The target was YcgL domain-containing protein swp_2294.

Target sequence: MICAVYKSLRKADSYLFVEKRNEFERVPEALMAMFGEPQLVMMLPIDKRDHLGFADIKKVKAELKDKGFYLQLPPPVVNLLEQHKKDIGFNPE

Starting minibinder sequence: GINLSIRIYRDDDDPYVYYVRVTYYDRRGRRQTTNIRLRVPRPGRNAYREVRREAIRIIYRFILP

A model of the two together, with the target as the first chain:
């Protein structure tokens, strides 16, 4: 499988994976509206990889097969705060 | 991220579009080439530096550990 990876111009550090170049019919309209006009970044041979940088390659493959797309958003700045809270034992409950 | 060979060139027709050819060695020592297409917000001399940085970020995000 070679998937197509697109970058958003509207959402920083956001990428959309689809099974075939220029085929977005399986991507929800609301997602495409939020994402904006997709900018092709690369064609990525995903079936030969045992990892995908810091992304979970098993999840990416599964979502591409099951849904026809995978959306990768950047980690929010809040994630760093939540990790810090866990490190010092903070629990809001 | 070990040895990255990076070549950058602008699209012939769209001055906002750049292509990046990145050559690297994978974990098994095999030479691999990845082609990346990037759109910049402003064309000009600094665009090459910005494209290089973004391409390296993409390689480490999706290709290299």
């Amino acid at each position: 499988m070679i998937c197509a990876v697109y970058k958003s111009l509207r959402k920083a550090d956001s990428y959309l994976f689809v099974e075939k170049r220029n085929e977005f019919e399986r991507v929800p309209e609301a997602l495409m509206a939020m994402f904006g006009e997709p900018q092709l970044v690369m064609m990525l041979p995903i079936d030969k990889r045992d990892h995908l940088g810091f992304a979970d390659i098993k999840k990416v493959k599964a979502e591409l097969k099951d849904k026809g797309f995978y959306l990768q958003l950047p980690p929010p700045v809040v994630n760093l705060l939540e990790q810090h809270k866990k490190d010092i034992g903070f629990n809001p409950e | 991220g070990i040895n990255l060979s990076i070549r950058i060139y602008r699209d012939d027709d769209d001055p906002y579009v750049y292509y990046v050819r990145v050559t690297y060695y994978d974990r098994r020592g095999r030479r691999q080439t990845t082609n990346i297409r990037l759109r910049v917000p402003r064309p000009g001399r600094n665009a090459y530096r910005e494209v290089r940085r973004e391409a390296i970020r993409i390689i480490y995000r999706f290709i290299l550990p």

All structures and substitution effects were predicted computationally rather than measured.

Round 1 introduced p.Glu54Ile into the binder's helix and was predicted to be strongly destabilizing for binding. Glu54 had formed a salt bridge with target Lys7 and a hydrogen bond with Tyr15, while lying near the like-charged Asp13. The variant could not be placed reliably, plausibly because isoleucine offered Lys7 no charged partner.

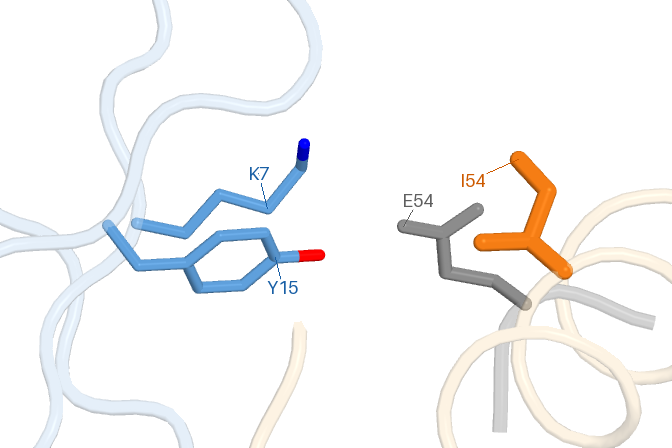
Substitution p.Glu54Ile on the earlier pose near target Lys7 and Tyr15, with the old side chain gray, the new one orange and target residues blue. In every panel, a dashed line is a polar contact in that particular model; the discussion ignores those that don't recur across predictions.

Round 2 combined p.Asn35Gln in the third strand with p.Ile63Pro in the helix, a pair modelled as sharply affinity-reducing. Asn35 had only grazed target Val41 and Met42, whereas Ile63 had rested against Met42 and Arg49. No dependable pose emerged. Proline may have distorted the helix, although neither substitution was tested alone.

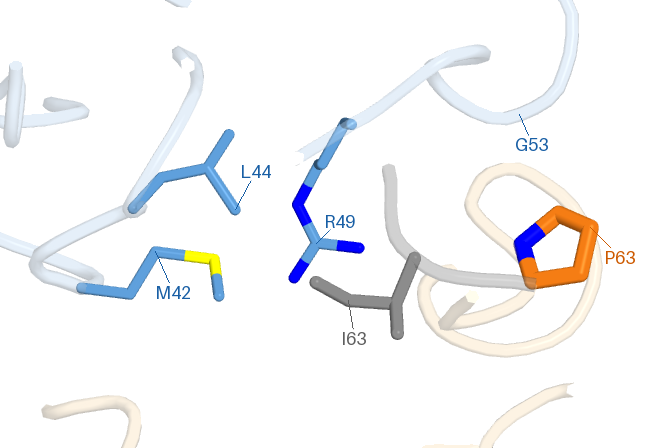
Substitution p.Ile63Pro on the earlier pose, with target Met42, Leu44, Arg49 and Gly53.

In round 3, with p.Ile58Arg and p.Leu64Val, predicted recognition of the target was far poorer. Helical Ile58 had packed against target Tyr15 and Val41, while loop residue Leu64 had brushed Gly53. The binder's placement became uncertain, perhaps because the pair brought a charge into a hydrophobic contact.

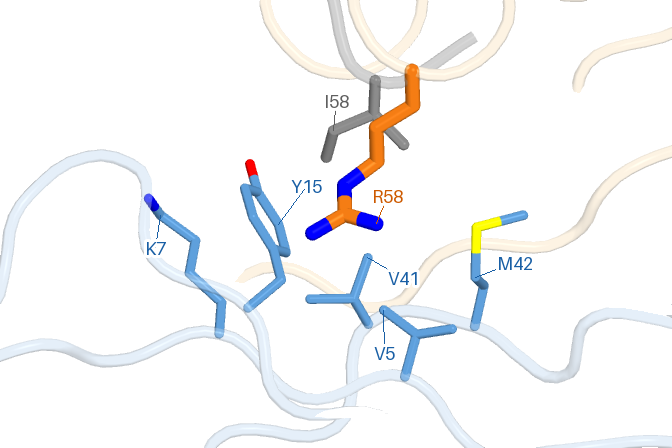
Substitution p.Ile58Arg on the earlier pose, near target Tyr15 and Val41.

The computed outcome of round 4, p.Arg61Met with p.Pro65Asn, was a loss of binding. In the helix, Arg61 had hydrogen-bonded to target Gln72 and the Asp13 backbone. Methionine lost these bonds but stayed against Tyr15, and terminal Asn65 kept proline's contact with target His51. New backbone bonds from Met61 to target Gly53, Phe54 and Ala55 apparently did not compensate.

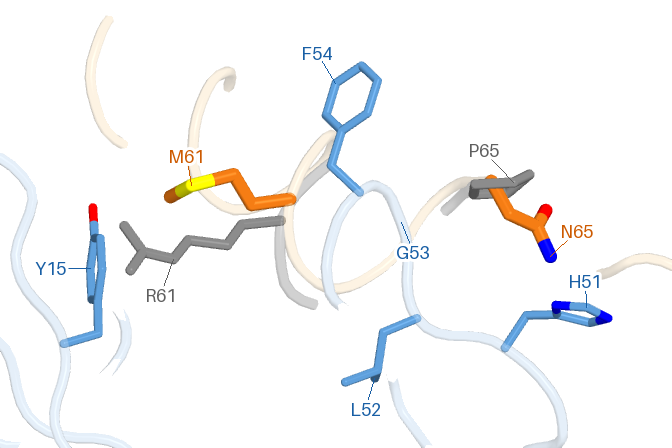
Substitutions p.Arg61Met and p.Pro65Asn on the new pose, near target Tyr15, His51 and Gly53.

Round 5 paired p.Arg37Leu with p.Arg61Met, and the modelled interaction suffered. In the third strand, Leu37 preserved arginine's backbone hydrogen bond and packing with target Val41. Met61 again gave up the bonds to target Asp13 and Gln72, suggesting a role for arginine's polar tip, though its effect was not isolated.

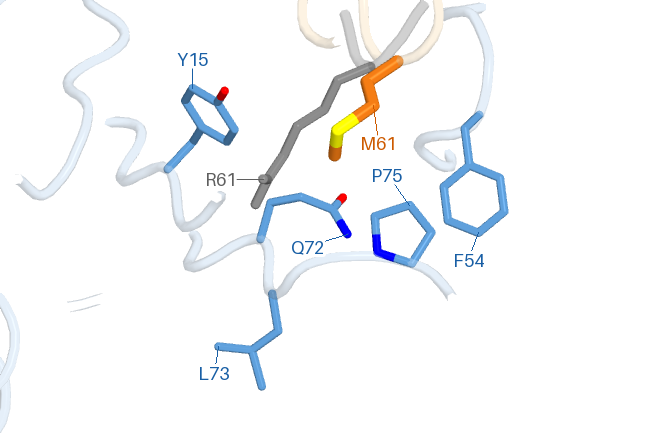
Substitution p.Arg61Met on the new pose, near target Tyr15, Phe54 and Gln72.

Round 6 tested p.Arg37Met, which was predicted to destabilize binding severely. The backbone bond to target Val41 survived, while side-chain packing moved from Val41 to Leu40. This small rearrangement did not readily explain so large a loss.

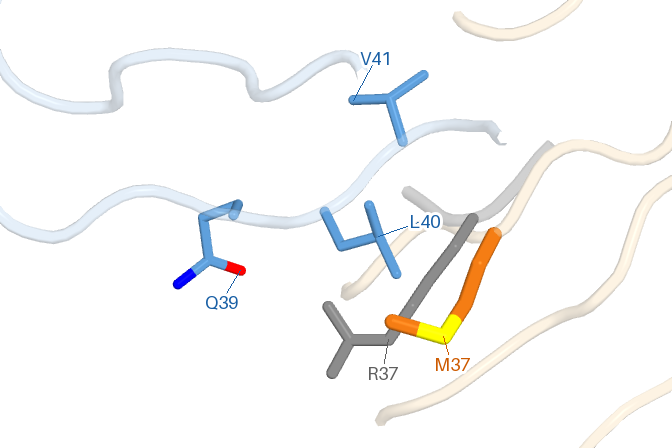
Substitution p.Arg37Met beside target Gln39, Leu40 and Val41.

In round 7, the helix substitutions p.Arg61Gln and p.Phe62Ile were together computed to be affinity-reducing. Gln61 retained contacts with target Asp13 and Tyr15 but no longer bonded to Gln72. Phe62 had packed against target Tyr15, Phe17 and Gln72; isoleucine kept only Tyr15 and added a backbone bond to Gly53. The smaller side chains probably covered this partly aromatic surface less well.

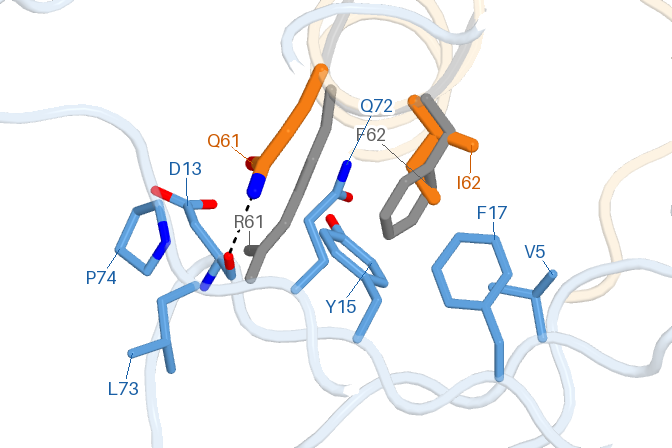
Substitutions p.Arg61Gln and p.Phe62Ile on the new pose, near target Asp13, Tyr15, Phe17 and Gln72.

In the p.Arg37Val variant of round 8, modelled recognition was much poorer. Valine maintained the backbone bond to target Val41 but lost the packing against it. Although valine generally suits strands, it may have lacked the reach needed here.

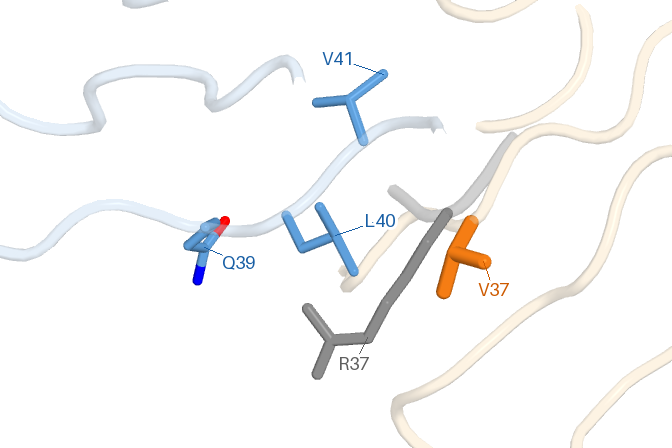
Substitution p.Arg37Val beside target Gln39, Leu40 and Val41.

The predicted outcome of p.Tyr60Asn in round 9 was weaker binding. Both side chains at this helix position merely skimmed target Gly53. The hydrogen bond from binder Glu54 to target Tyr15 disappeared, but the local contacts offered no clear explanation.

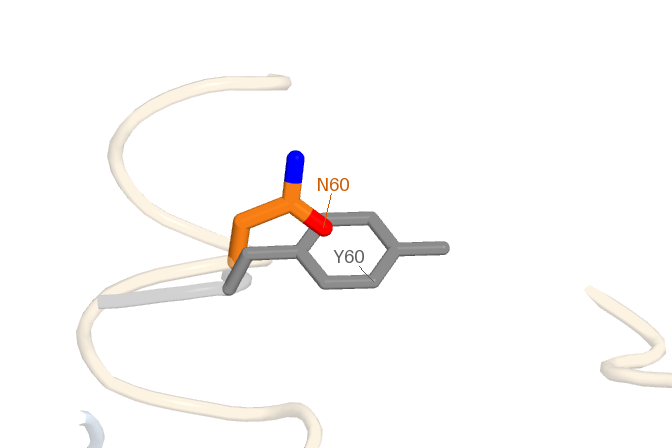
Substitution p.Tyr60Asn, with no target residue close enough to draw.

With p.Thr34Val and p.Glu54Phe in round 10, the computed interaction suffered greatly. Strand residue Thr34 had made only marginal contact with target Met42, whereas Glu54 had paired with target Lys7. As in round 1, no reliable complex was obtained, consistent with a need for the salt bridge, although the strand substitution may have contributed.

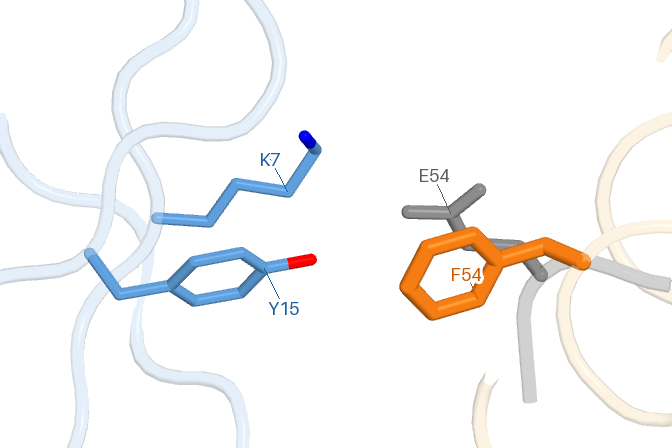
Substitution p.Glu54Phe on the earlier pose, with target Lys7 and Tyr15.

Round 11 introduced p.Arg39Glu into the third strand and was modelled as strongly destabilizing for binding. Arginine had lightly touched target Leu9 and Gln39, while glutamate grazed only Gln39. Binder Arg37 also stopped packing against target Val41, so the charge reversal may have acted through neighbouring residues.

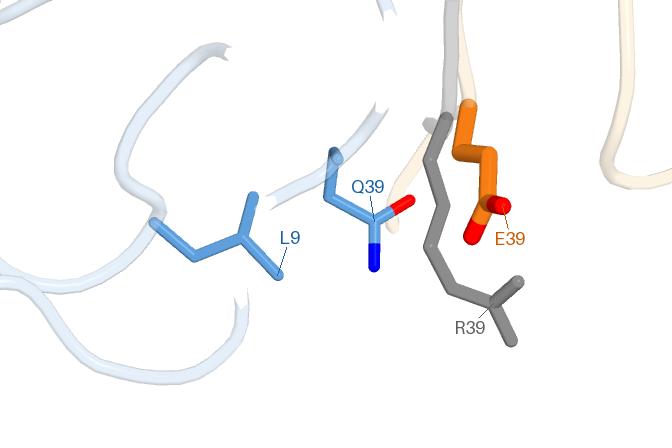
Substitution p.Arg39Glu near target Leu9 and Gln39.

In round 12, p.Arg57His was predicted to be roughly affinity-neutral and was not retained. Helical Arg57 had skimmed target Asp13, and histidine skimmed both Asp13 and Tyr15. Binder Glu54 lost its proximity to target Asp13 and its hydrogen bond to Tyr15, suggesting that this bond was dispensable.

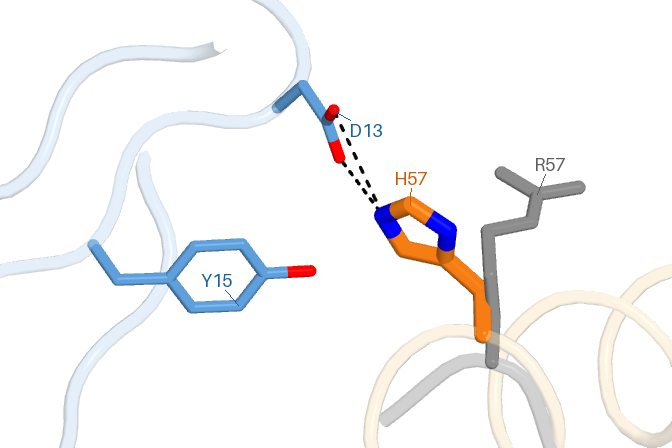
Substitution p.Arg57His near target Asp13 and Tyr15.

In round 13, with p.Ser5Lys and p.Ile63Phe, predicted recognition was better, and the variant replaced the starting design as the current lead. Position 5, in the first strand, had no stable target contact before or after. Phe63 kept isoleucine's packing against target Met42 and Arg49 and also reached Leu44. Binder Arg39 gained packing against target Gln39, and binder Phe62 a backbone bond to target Gly53, while binder Glu54 lost its bond to target Tyr15. Fuller hydrophobic coverage by the ring was a plausible cause, but the substitutions were not separated.

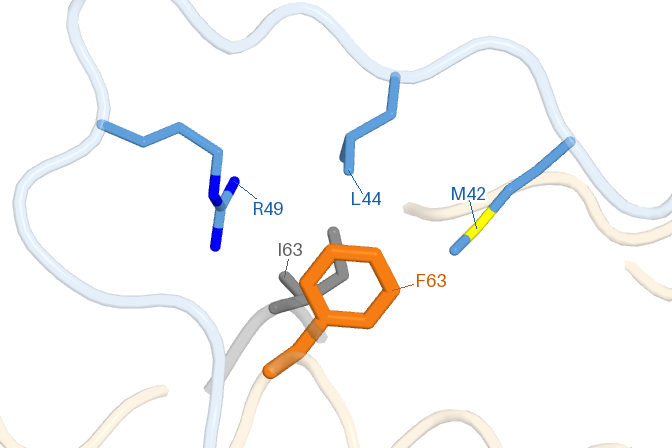
Substitution p.Ile63Phe with target Met42, Leu44 and Arg49.

Round 14 applied p.Arg37Lys to the current lead, and the computed outcome was a large loss of binding. Arg37 had lain against target Leu40 and Val41, whereas lysine kept only the backbone bond to Val41. Binder Arg39 also lost its packing against target Gln39. Positive charge alone thus seemed insufficient, pointing to arginine's length and flat guanidinium group.

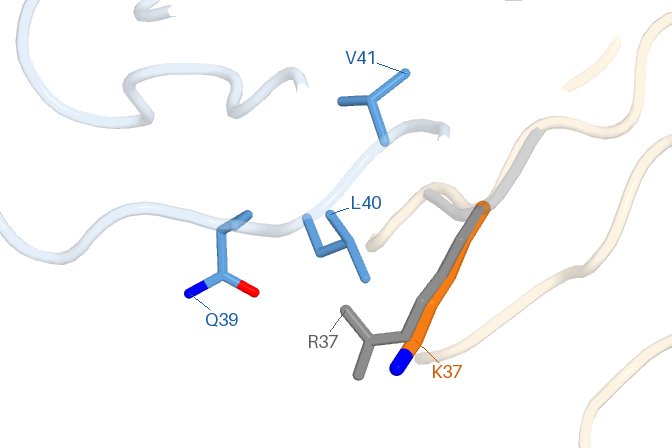
Substitution p.Arg37Lys beside target Gln39, Leu40 and Val41.

Round 15 combined p.Ile36Leu with p.Phe62Ile, and the modelled interaction suffered heavily. The binder shifted, and strand residue Leu36 packed against target Val41 and Met42, where isoleucine had only brushed Val41. Ile62 kept target Tyr15 and Met42 and gained Phe54, but lost Phe17, Leu52, Gln72 and the Gly53 backbone bond. Binder Arg37 lost its packing too. As in round 7, removing the aromatic ring was a likely but unisolated cause.

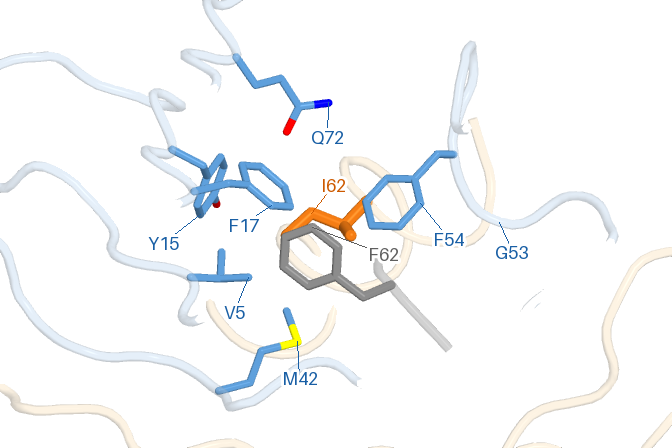
Substitution p.Phe62Ile among target Tyr15, Phe17, Met42, Phe54 and Gln72.

Round 16 tested p.Ile2Pro, which was predicted to stabilize binding and was carried into the current lead. Neither residue made a persistent target contact from this N-terminal loop. Proline may have stiffened the loop, but the contacts did not explain the gain.

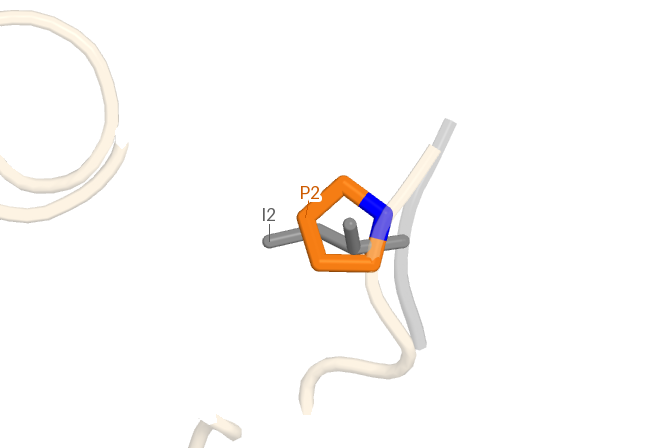
Substitution p.Ile2Pro, with no target residue near enough to show.

In round 17, p.Gly1Ser was computed to be about affinity-neutral, leaving the current lead unchanged. Neither glycine nor serine engaged the target steadily from the tip of the chain.

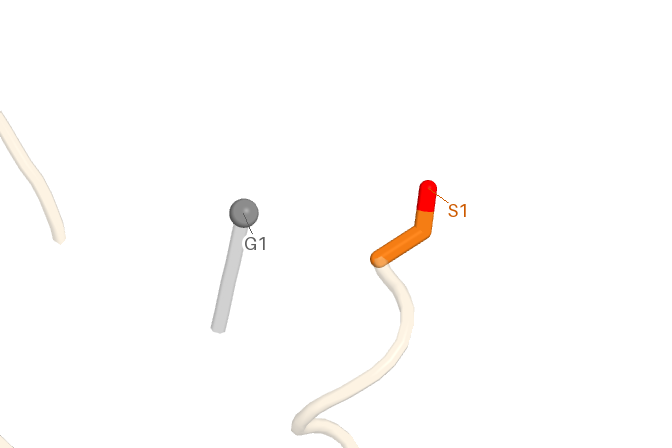
Substitution p.Gly1Ser on the new pose, with no target residue close enough to draw.

The best design overall came from round 16. It carried p.Ile2Pro, p.Ser5Lys and p.Ile63Phe and was predicted to bind better than the starting design.

Final sequence: GPNLKIRIYRDDDDPYVYYVRVTYYDRRGRRQTTNIRLRVPRPGRNAYREVRREAIRIIYRFFLP

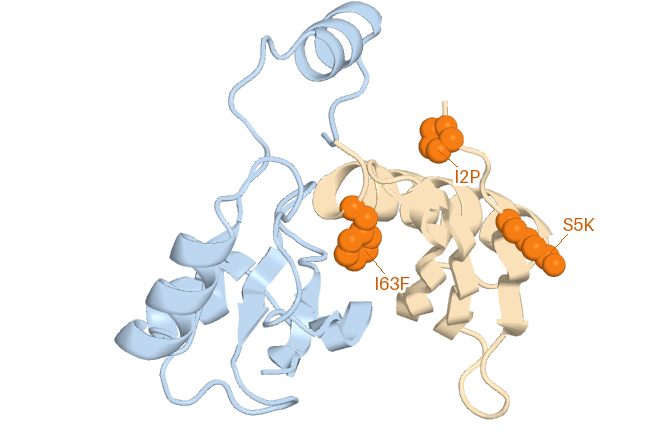
The final complex, with the target pale blue, the binder pale orange and side chains differing from the start as orange spheres.

Overall, the predictions favored a binder helix with hydrophobic side chains flanked by charged ones. Binder Ile58 lay against target Tyr15, aromatic Phe62 covered target Tyr15, Phe17, Met42, Leu52 and Gln72, and aromatic Phe63 spanned target Met42, Leu44 and Arg49. Around these, they favored an acidic residue at binder position 54 for target Lys7, and arginine at position 61 to bond with target Gln72 and the Asp13 and Leu73 backbones. Salt bridges from binder Arg28 and Arg57 to target Asp50 and Asp13, respectively, also appeared in the final model, although position 57 had tolerated histidine.

In the binder's third strand, the predictions favored backbone pairing with target Val41 and arginines at positions 37 and 39, lying along target Gln39 to Val41. They disfavored replacing binder Arg37, even with lysine, reversing the charge at position 39, or placing asparagine at 60. Hydrophobic replacement of Glu54 was also disfavored, as were, on the evidence of paired substitutions only, arginine at 58, methionine or glutamine at 61, isoleucine at 62 and proline at 63.